The target is a putative nickel-responsive regulator from bacteria, possibly just one domain of the full protein. The site lies where one of its helices runs beside a set of strands, offering a mixture of hydrophobic side chains, histidines and charged groups. The binder is a helical miniprotein of 86 residues.

Target sequence: MAEIARFGVSLDKDLLSEFDRKIAEEGYETRSKAVGDLLKEYVIEKEFASGGNVAGAVTILYDHHNRDLLSSLMDIQHDYHDSVISIQHIHLDHDNCLEILAVRGNGNSIKKLYSSLKTMKGVKHTSINITGTK

Starting binder sequence: SSEERAKADEKILDKFLKAADYVKKNKDSIIERKKNGNAEKVERAINYNLKQAKKYKQKFLDKGTFSDDDLQLIRQYYFLLLKLGS

Backbone model:
């Protein structure tokens, strides 16, 4: 079980009121949960930015009939296999495949993987979501 | 003929599936042989199958009658070999 720490802050009153309204609209029952989630997101973002150890997913949308693209995707699997945990593909329709690469490891390697997929000829769309390893 | 090509492609897929099944079933044995001084032989076998998969990947992409599912099996087998060899 994680230990709980408490701290106090002084904030602009109008900012805090707006924050409370927005998190209530999002469904948060407590300010503490919302603040905790924001702090975790900040810490994860900084870890990723600094090339630290992170986990996440890269998704791509592409036409699976494009055989030059499939060749390039196999090259990516070779070059980045240390960062890729698993790969799943899903046929959305006749012309569109969604492929999900679960990733873990060095944030700089994962950034390079993402950039390689994003700029690859034939890839229609790419997104990345990063989370922590702890 | 297209029928002859389809039968040849099925044999290639069967070979890959058998190789993948062997590697999967012998994963623990591969790890143990690496510890006990058989690492070079095991790595040579994995590297041989990686070369074969890459060679047949290009053949599949260029000339085969392979379905999208067949190509995906080849990609997954190649990925499996990479993970076991690393």
């Amino acid at each position: 079980m994680a230990e709980i720490a408490r701290f106090g802050v002084s904030l602009d009153k109008d900012l805090l009121s707006e924050f409370d309204r927005k998190i209530a609209e999002e469904g948060y029952e407590t300010r503490s949960k919302a603040v905790g989630d924001l702090l975790k997101e900040y810490v994860i973002e900084k870890e990723f930015a600094s090339g630290g150890n992170v986990a996440g997913a890269v998704t791509i949308l592409y036409d699976h009939h494009n055989r030059d693209l499939l060749s390039s995707l196999m090259d990516i699997q070779h070059d980045y296999h240390d960062s890729v945990i698993s790969i799943q593909h899903i046929h959305l329709d006749h012309d569109n495949c969604l492929e999900i690469l679960a990733v873990r490891g060095n944030g700089n390697s994962i950034k390079k993987l993402y950039s390689s997929l994003k700029t690859m000829k034939g890839v229609k769309h790419t997104s990345i979501n990063i989370t922590g390893t702890k | 003929s297209s029928e002859e090509r389809a039968k040849a492609d099925e044999k290639i897929l069967d070979k890959f599936l058998k190789a993948a099944d062997y590697v999967k079933k012998n994963k623990d044995s591969i790890i143990e042989r690496k510890k006990n001084g058989n690492a070079e032989k095991v790595e040579r076998a994995i590297n041989y199958n990686l070369k074969q998969a890459k060679k047949y990947k290009q053949k599949f992409l260029d000339k085969g009658t392979f379905s999208d599912d067949d190509l995906q099996l080849i990609r997954q087998y190649y990925f499996l070999l990479l993970k076991l060899g690393s």

All structures and outcomes here are computer predictions, and none is a measurement of binding.

On the target, the helical side of the site includes Arg67, Leu70, Ser71, Met74, Gln77, His78 and His81, while the strands supply Tyr62, Ile85 to His89, and Glu99. The starting binder meets this surface mainly with its third helix, helped by its second helix and the loop between them. Each step alters the parent, meaning the best design so far, and is compared with it.

Step 1 is Y78R, and predicted affinity is much lower. In the parent, binder Tyr78, on the third helix, rests against target Met74 and hydrogen bonds to target His78. With arginine there, the model finds no reliable placement for the binder. A flexible, charged side chain is probably a poor substitute for a ring lying against methionine. The parent stays.

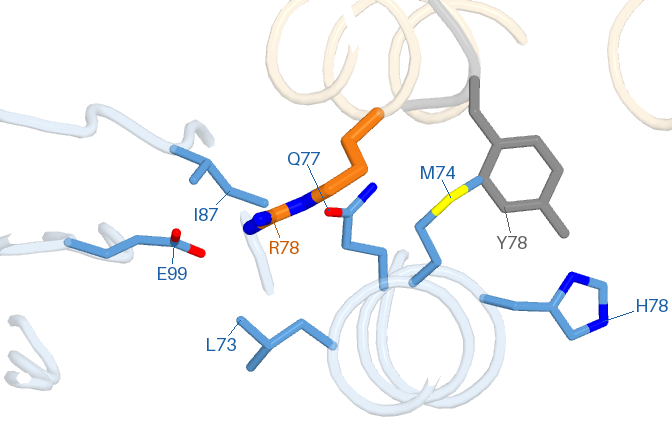
Y78R laid onto the parent's pose near target Met74, Gln77 and His78, with the old side chain gray, the new one orange and target residues blue. In every panel, a dashed line is a polar contact in that particular model; the description keeps to bonds found in a majority of the models.

Step 2, L82A, leaves predicted affinity about the same. Binder Leu82 lies against target His78 and His81, and alanine still reaches both. Nearby contacts shift, including loss of the hydrogen bond from binder Tyr78 to target His78. The bulk of leucine seems dispensable here, but removing it gains nothing, so the change is not kept.

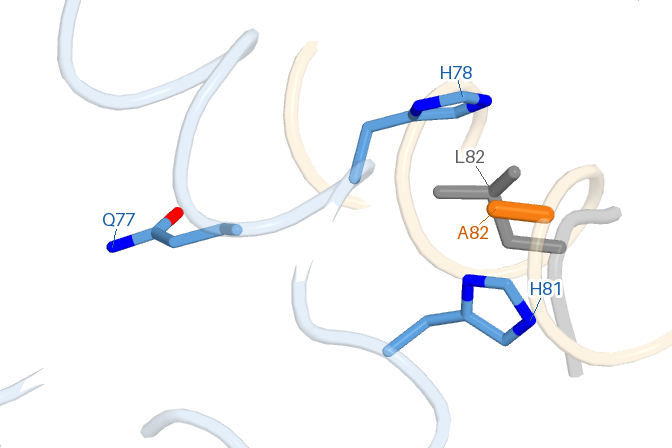
L82A beside target Gln77, His78 and His81.

Step 3 combines K57E, F66Y, R75H and K83I, and the design is predicted to bind more tightly. On the binder's second helix, Lys57 contacts target Ser71 and Met74, whereas Glu57 has no lasting partner. In the loop, binder Tyr66 keeps the backbone hydrogen bond that Phe66 makes to target Arg67. Binder His75 still hydrogen bonds to target Gln77, but lacks the arginine's bond to target Tyr62 and salt bridge to Glu99. Binder Ile83 only grazes target Val84 and Ile85, where lysine bonded to the backbone.

Meanwhile, Arg5, Ala8 and Asp9 of the binder's first helix gain contacts with target Arg67, which may offset those losses. No single change can be credited, and all four pass into the new parent.

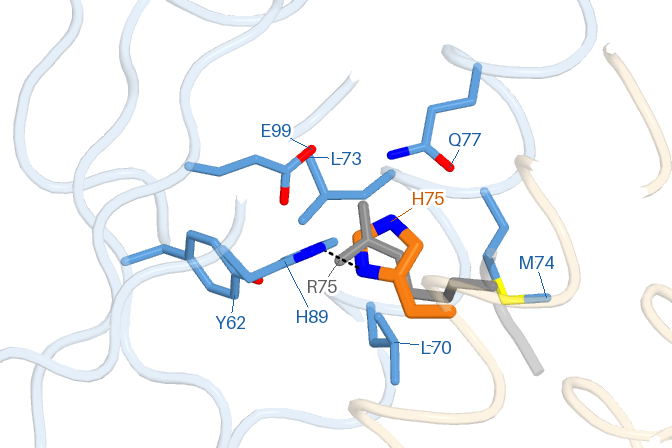
R75H among target Tyr62, Leu73, Gln77, His89 and Glu99.

Step 4 brings K15R, Y78F, L82F and I83F together, and predicted affinity is lower. On the binder's first helix, Arg15 keeps the salt bridge that Lys15 makes to target Asp75 but loses the hydrogen bonds to target Ser71. Binder Phe78 stays against target Met74 without the tyrosine's hydrogen bond to that residue's backbone. Binder Phe82 lies against target His78 and His81, and Phe83 finds no consistent contact. The lost polar interactions may explain the decline, though the changes cannot be separated. None is kept.

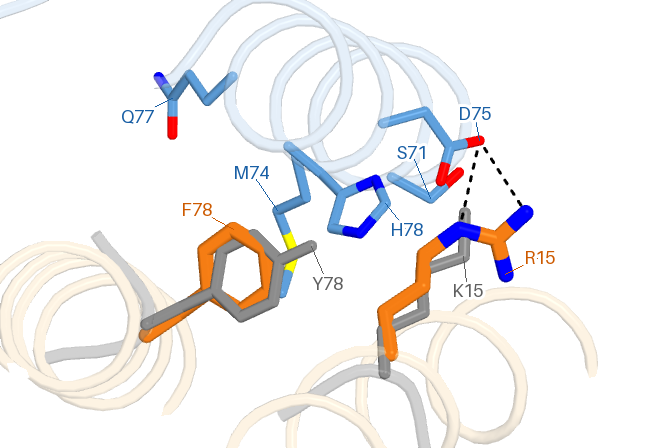
K15R and Y78F near target Ser71, Met74, Asp75 and His78.

With R5Y in step 5, predicted affinity is essentially unchanged. Binder Arg5 lies against target Arg67, and tyrosine does the same. Removing a positive charge next to another might seem helpful, yet no benefit appears, perhaps because either side chain offers a similar surface to rest on. Arg5 remains.

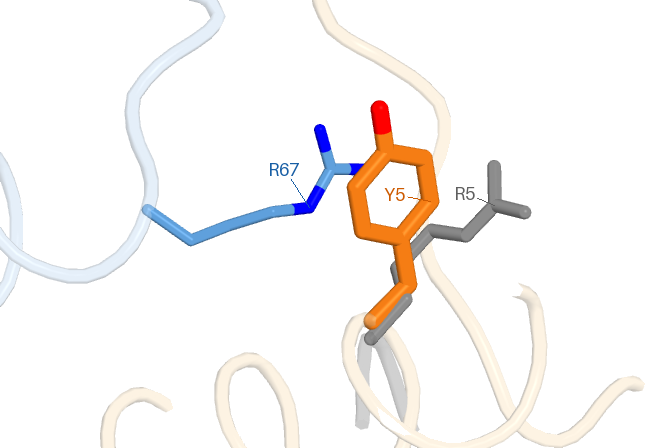
R5Y next to target Arg67.

Step 6 is I83K, which is predicted to bind more tightly than the parent. Binder Ile83 makes only glancing contact with target Val84 and Ile85, while the restored lysine hydrogen bonds to the backbone of target His81 and Val84. Its amino group can donate to exposed carbonyl oxygens, which a hydrocarbon side chain cannot do. This design becomes the parent, and it suggests that step 3 improved despite K83I.

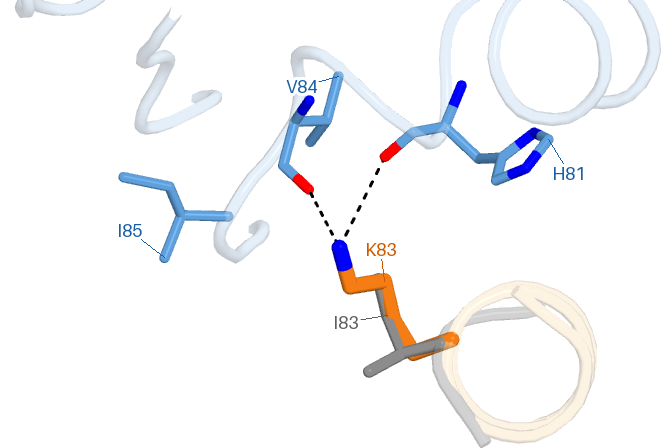
I83K beside target His81, Val84 and Ile85.

In step 7, F79Y, predicted affinity is lower. Binder Phe79, on the third helix, lies across target Val84, Ser86 and Ile87. Tyrosine adds hydrogen bonds to the backbone of target Ile85 and Ser86 but loses contact with Val84. Accommodating the hydroxyl may cost more in packing and desolvation than the new bonds return. Phenylalanine stays.

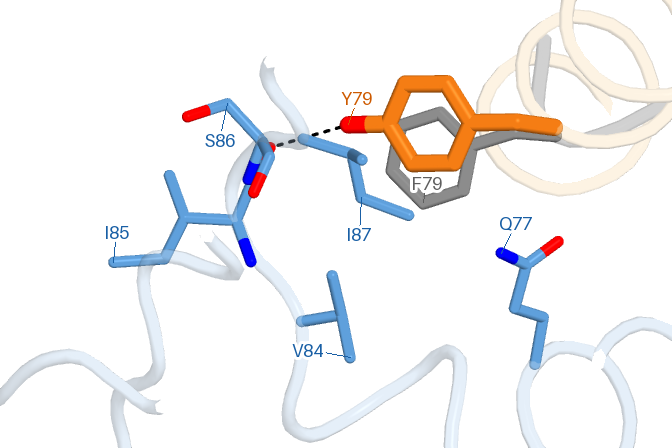
F79Y against target Val84, Ile85, Ser86 and Ile87.

The K83F variant of step 8 is predicted to bind much more weakly. The hydrogen bonds from binder Lys83 to the backbone of target His81 and Val84 disappear, and the ring merely brushes target Ile85. As with isoleucine, the likely problem is a nonpolar group at a position that faces polar backbone atoms. The parent keeps its lysine.

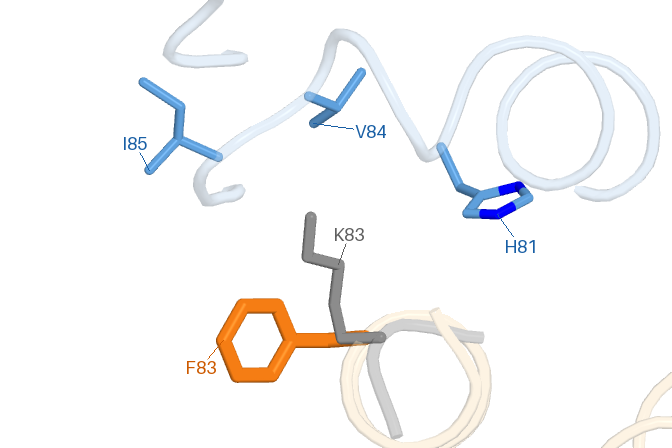
K83F near target His81, Val84 and Ile85.

Step 9 tries F79L, with little difference in predicted affinity. Binder Leu79 retains contact with target Ile87 and exchanges Val84 and Ser86 for Gln77 and His89. Elsewhere, binder Lys15 loses its hydrogen bonds to target Ser71, though it still lies against it. Position 79 apparently accepts a sizeable hydrophobic side chain without requiring a ring. The parent is retained.

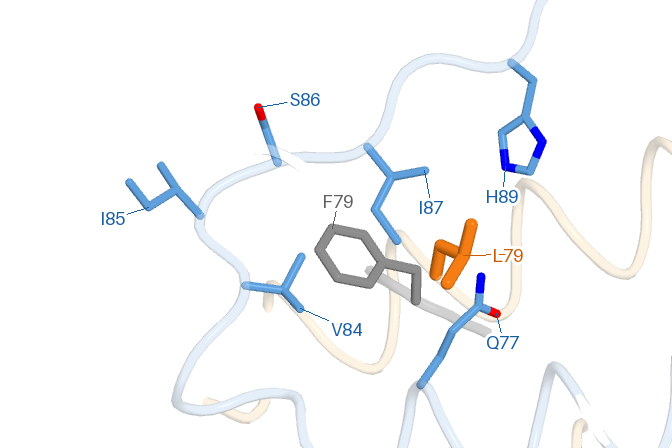
F79L among target Gln77, Val84, Ser86, Ile87 and His89.

For I12L, in step 10, predicted affinity is lower. Binder Ile12, on the first helix, fits against target Arg67, Ser71 and Met74. Leucine trades Arg67 for target Leu70, and binder Lys15 again loses its bonds to target Ser71. Those bonds also vanish in step 9 without a clear penalty, so they are unlikely to be the whole explanation. The two isomers branch at different carbons, and isoleucine's shape may simply fit better. It stays.

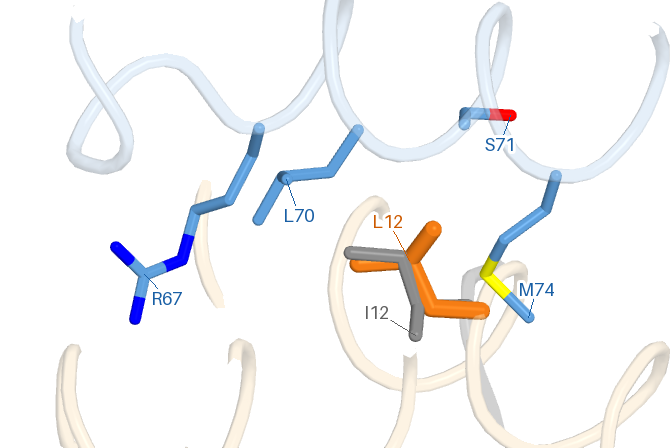
I12L against target Arg67, Leu70, Ser71 and Met74.

Step 11 makes the change Y78V, and the binder is predicted to bind far more weakly. Valine still touches target Met74 but cannot make the tyrosine's hydrogen bond to its backbone, and the bonds from binder Lys15 to target Ser71 are lost too. Valine also covers less surface and is less favorable in a helix. Together with step 1, this suggests that position 78 benefits from tyrosine's broad, uncharged ring, and perhaps its hydroxyl. The change is dropped.

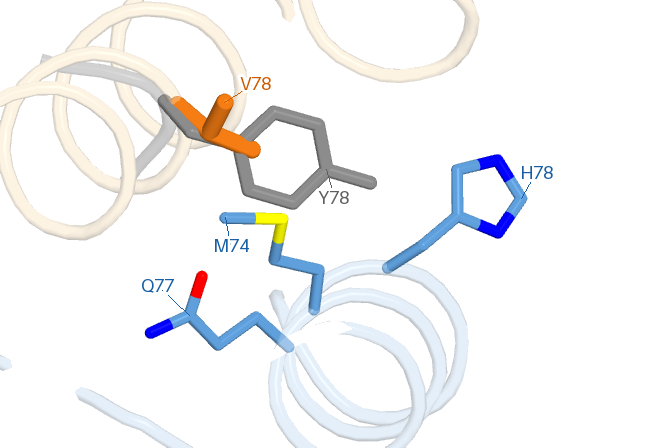
Y78V near target Met74, Gln77 and His78.

Step 12 joins I12L, D68L, H75T and Y78W, and predicted affinity is far lower. Binder Leu12 reaches target Leu70 instead of Met74. At the start of the binder's third helix, Leu68 touches target His64 and His65 but gives up the aspartate's hydrogen bond to His65 and salt bridge to Arg67. Binder Thr75 contacts only target Met74, losing the histidine's contacts with Leu73, Gln77 and His89. Binder Trp78 spreads over target Met74, Gln77 and His78 without the backbone hydrogen bond. I12L is unfavorable alone, but the rest of the decline cannot be apportioned. The parent stands.

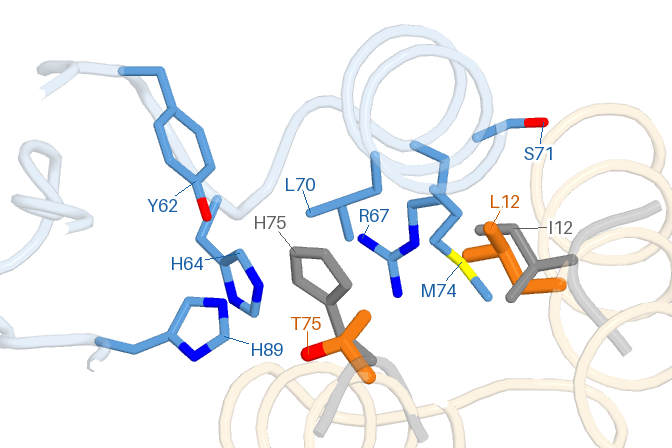
H75T and I12L with target Tyr62, Arg67, Leu70, Ser71, Met74 and His89.

The design in step 13, carrying R5S, A8E, D9E and F79L, is predicted to bind more weakly. Binder Ser5 scarcely reaches target Arg67, while binder Glu9 preserves the salt bridge to it. Binder Glu8 keeps the alanine's contact with Arg67 but brings a negative charge close to the target's Asp68. Binder Leu79 rests on target Gln77 and Ile87. Since F79L alone makes little difference, the first-helix changes are the likelier cause, possibly through charge repulsion or lost packing. None is carried forward.

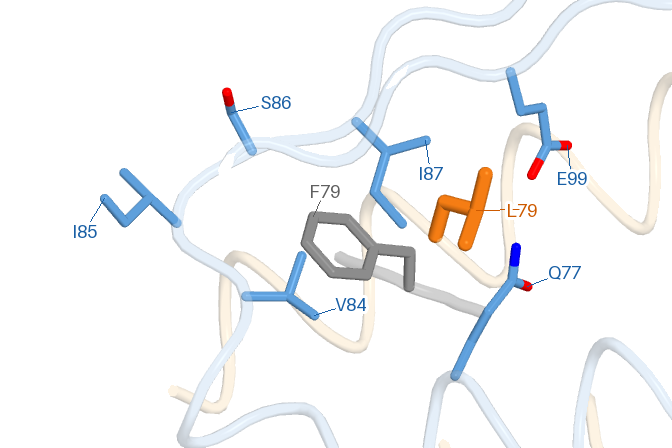
F79L near target Gln77, Val84, Ser86 and Ile87.

Step 14 is R5E, and predicted affinity is much lower. Binder Arg5 sits beside the like-charged target Arg67, so glutamate might be expected to form a salt bridge. Instead, the model cannot settle on a bound arrangement. The parent's contacts do not explain this, and it is a caution against reasoning from one pair of charges. Arg5 is kept.

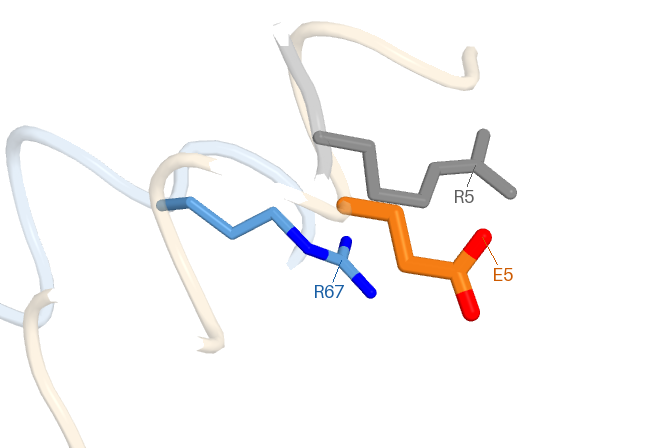
R5E laid onto the parent's pose beside target Arg67.

With H75R in step 15, the binder is predicted to bind much more tightly. Binder His75 touches target Leu73 and His89 and hydrogen bonds to Gln77. The restored arginine lays its long chain along target Leu70, Leu73 and Met74, hydrogen bonds to Tyr62 and Gln77, and forms a salt bridge with Glu99. Binder Gln72 also gains contacts with target Tyr62 and His89, although binder Tyr78 loses its bond to the Met74 backbone. Arginine probably suits this spot because it passes over hydrophobic residues to deliver a charge to polar partners. This design becomes the parent.

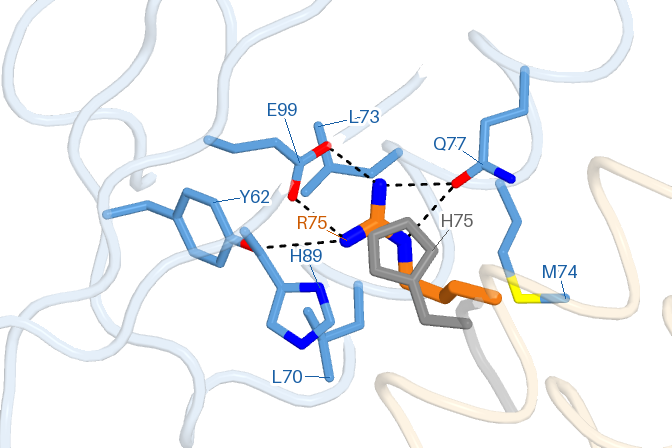
H75R among target Tyr62, Leu70, Leu73, Met74, Gln77 and Glu99.

Step 16 combines K15I, F16Y, Y66W and L71I, and predicted affinity is lower. Binder Ile15 keeps contact with target Met74 but loses the lysine's hydrogen bonds to Ser71 and salt bridge to Asp75. The other binder positions behave much as before: Tyr16 grazes target Met74, Trp66 keeps the backbone bond to target Arg67, and Ile71 lies against Arg67 and Leu70. The loss of Lys15 is the most visible explanation, but it is not tested alone. The parent stays.

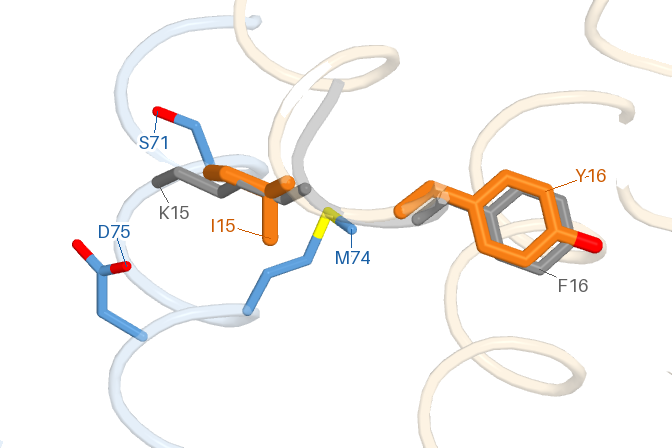
K15I and F16Y near target Ser71, Met74 and Asp75.

In step 17, F79N is predicted to bind far more weakly. In this parent, binder Phe79 covers the target from Val84 to Ile87, and with asparagine no dependable complex is predicted. A small polar amide probably cannot replace that hydrophobic cover, which agrees with leucine being tolerated and the more polar tyrosine doing less well. The change is discarded.

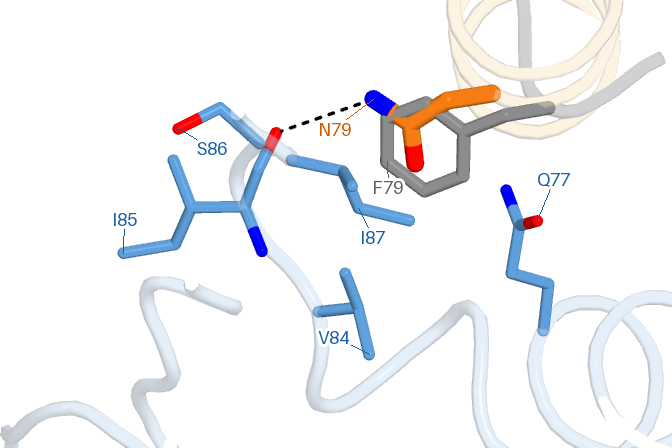
F79N near target Val84, Ile85, Ser86 and Ile87.

The best design overall is the one from step 15: SSEERAKADEKILDKFLKAADYVKKNKDSIIERKKNGNAEKVERAINYNLKQAKKYEQKFLDKGTYSDDDLQLIRQYYFLLLKLGS

Its interface is modelled with confidence, and its predicted affinity is much higher than that of the starting binder. Because Arg75 and Lys83 have both been restored, it differs from the start only by K57E and F66Y. The gain belongs to that pair, although neither is tested separately. Glu57 makes no steady target contact and Tyr66 keeps an existing backbone bond, so the effect may be indirect, with the first helix engaging the target in place of the second.

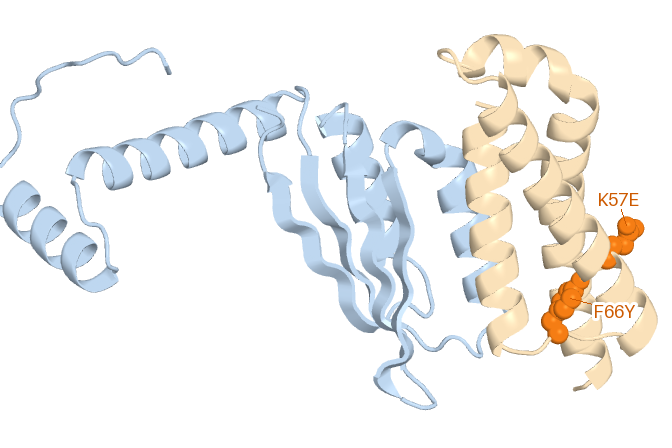
The final complex, with the target pale blue, the binder pale orange and the side chains that differ from the start as orange spheres.

For this target, the predictions favor a binder whose third helix combines hydrophobic packing with long, well-placed positive side chains. They favor arginine at binder position 75, reaching target Tyr62, Gln77 and Glu99, and lysine at 83, bonding to the backbone of target His81 and Val84. Between these, position 78 does best with tyrosine against target Met74, and 79 with phenylalanine or leucine near target Ile87. Position 82 tolerates alanine.

On the binder's first helix, the predictions favor isoleucine at 12. With less direct evidence, they also support lysine at 15 facing target Ser71 and Asp75, and aspartates at binder positions 9 and 68 pairing with target Arg67. They argue against hydrophobic residues at 83, histidine in place of Arg75, arginine or valine at 78, added polarity at 79, and glutamate at 5, however attractive that charge pairing looks.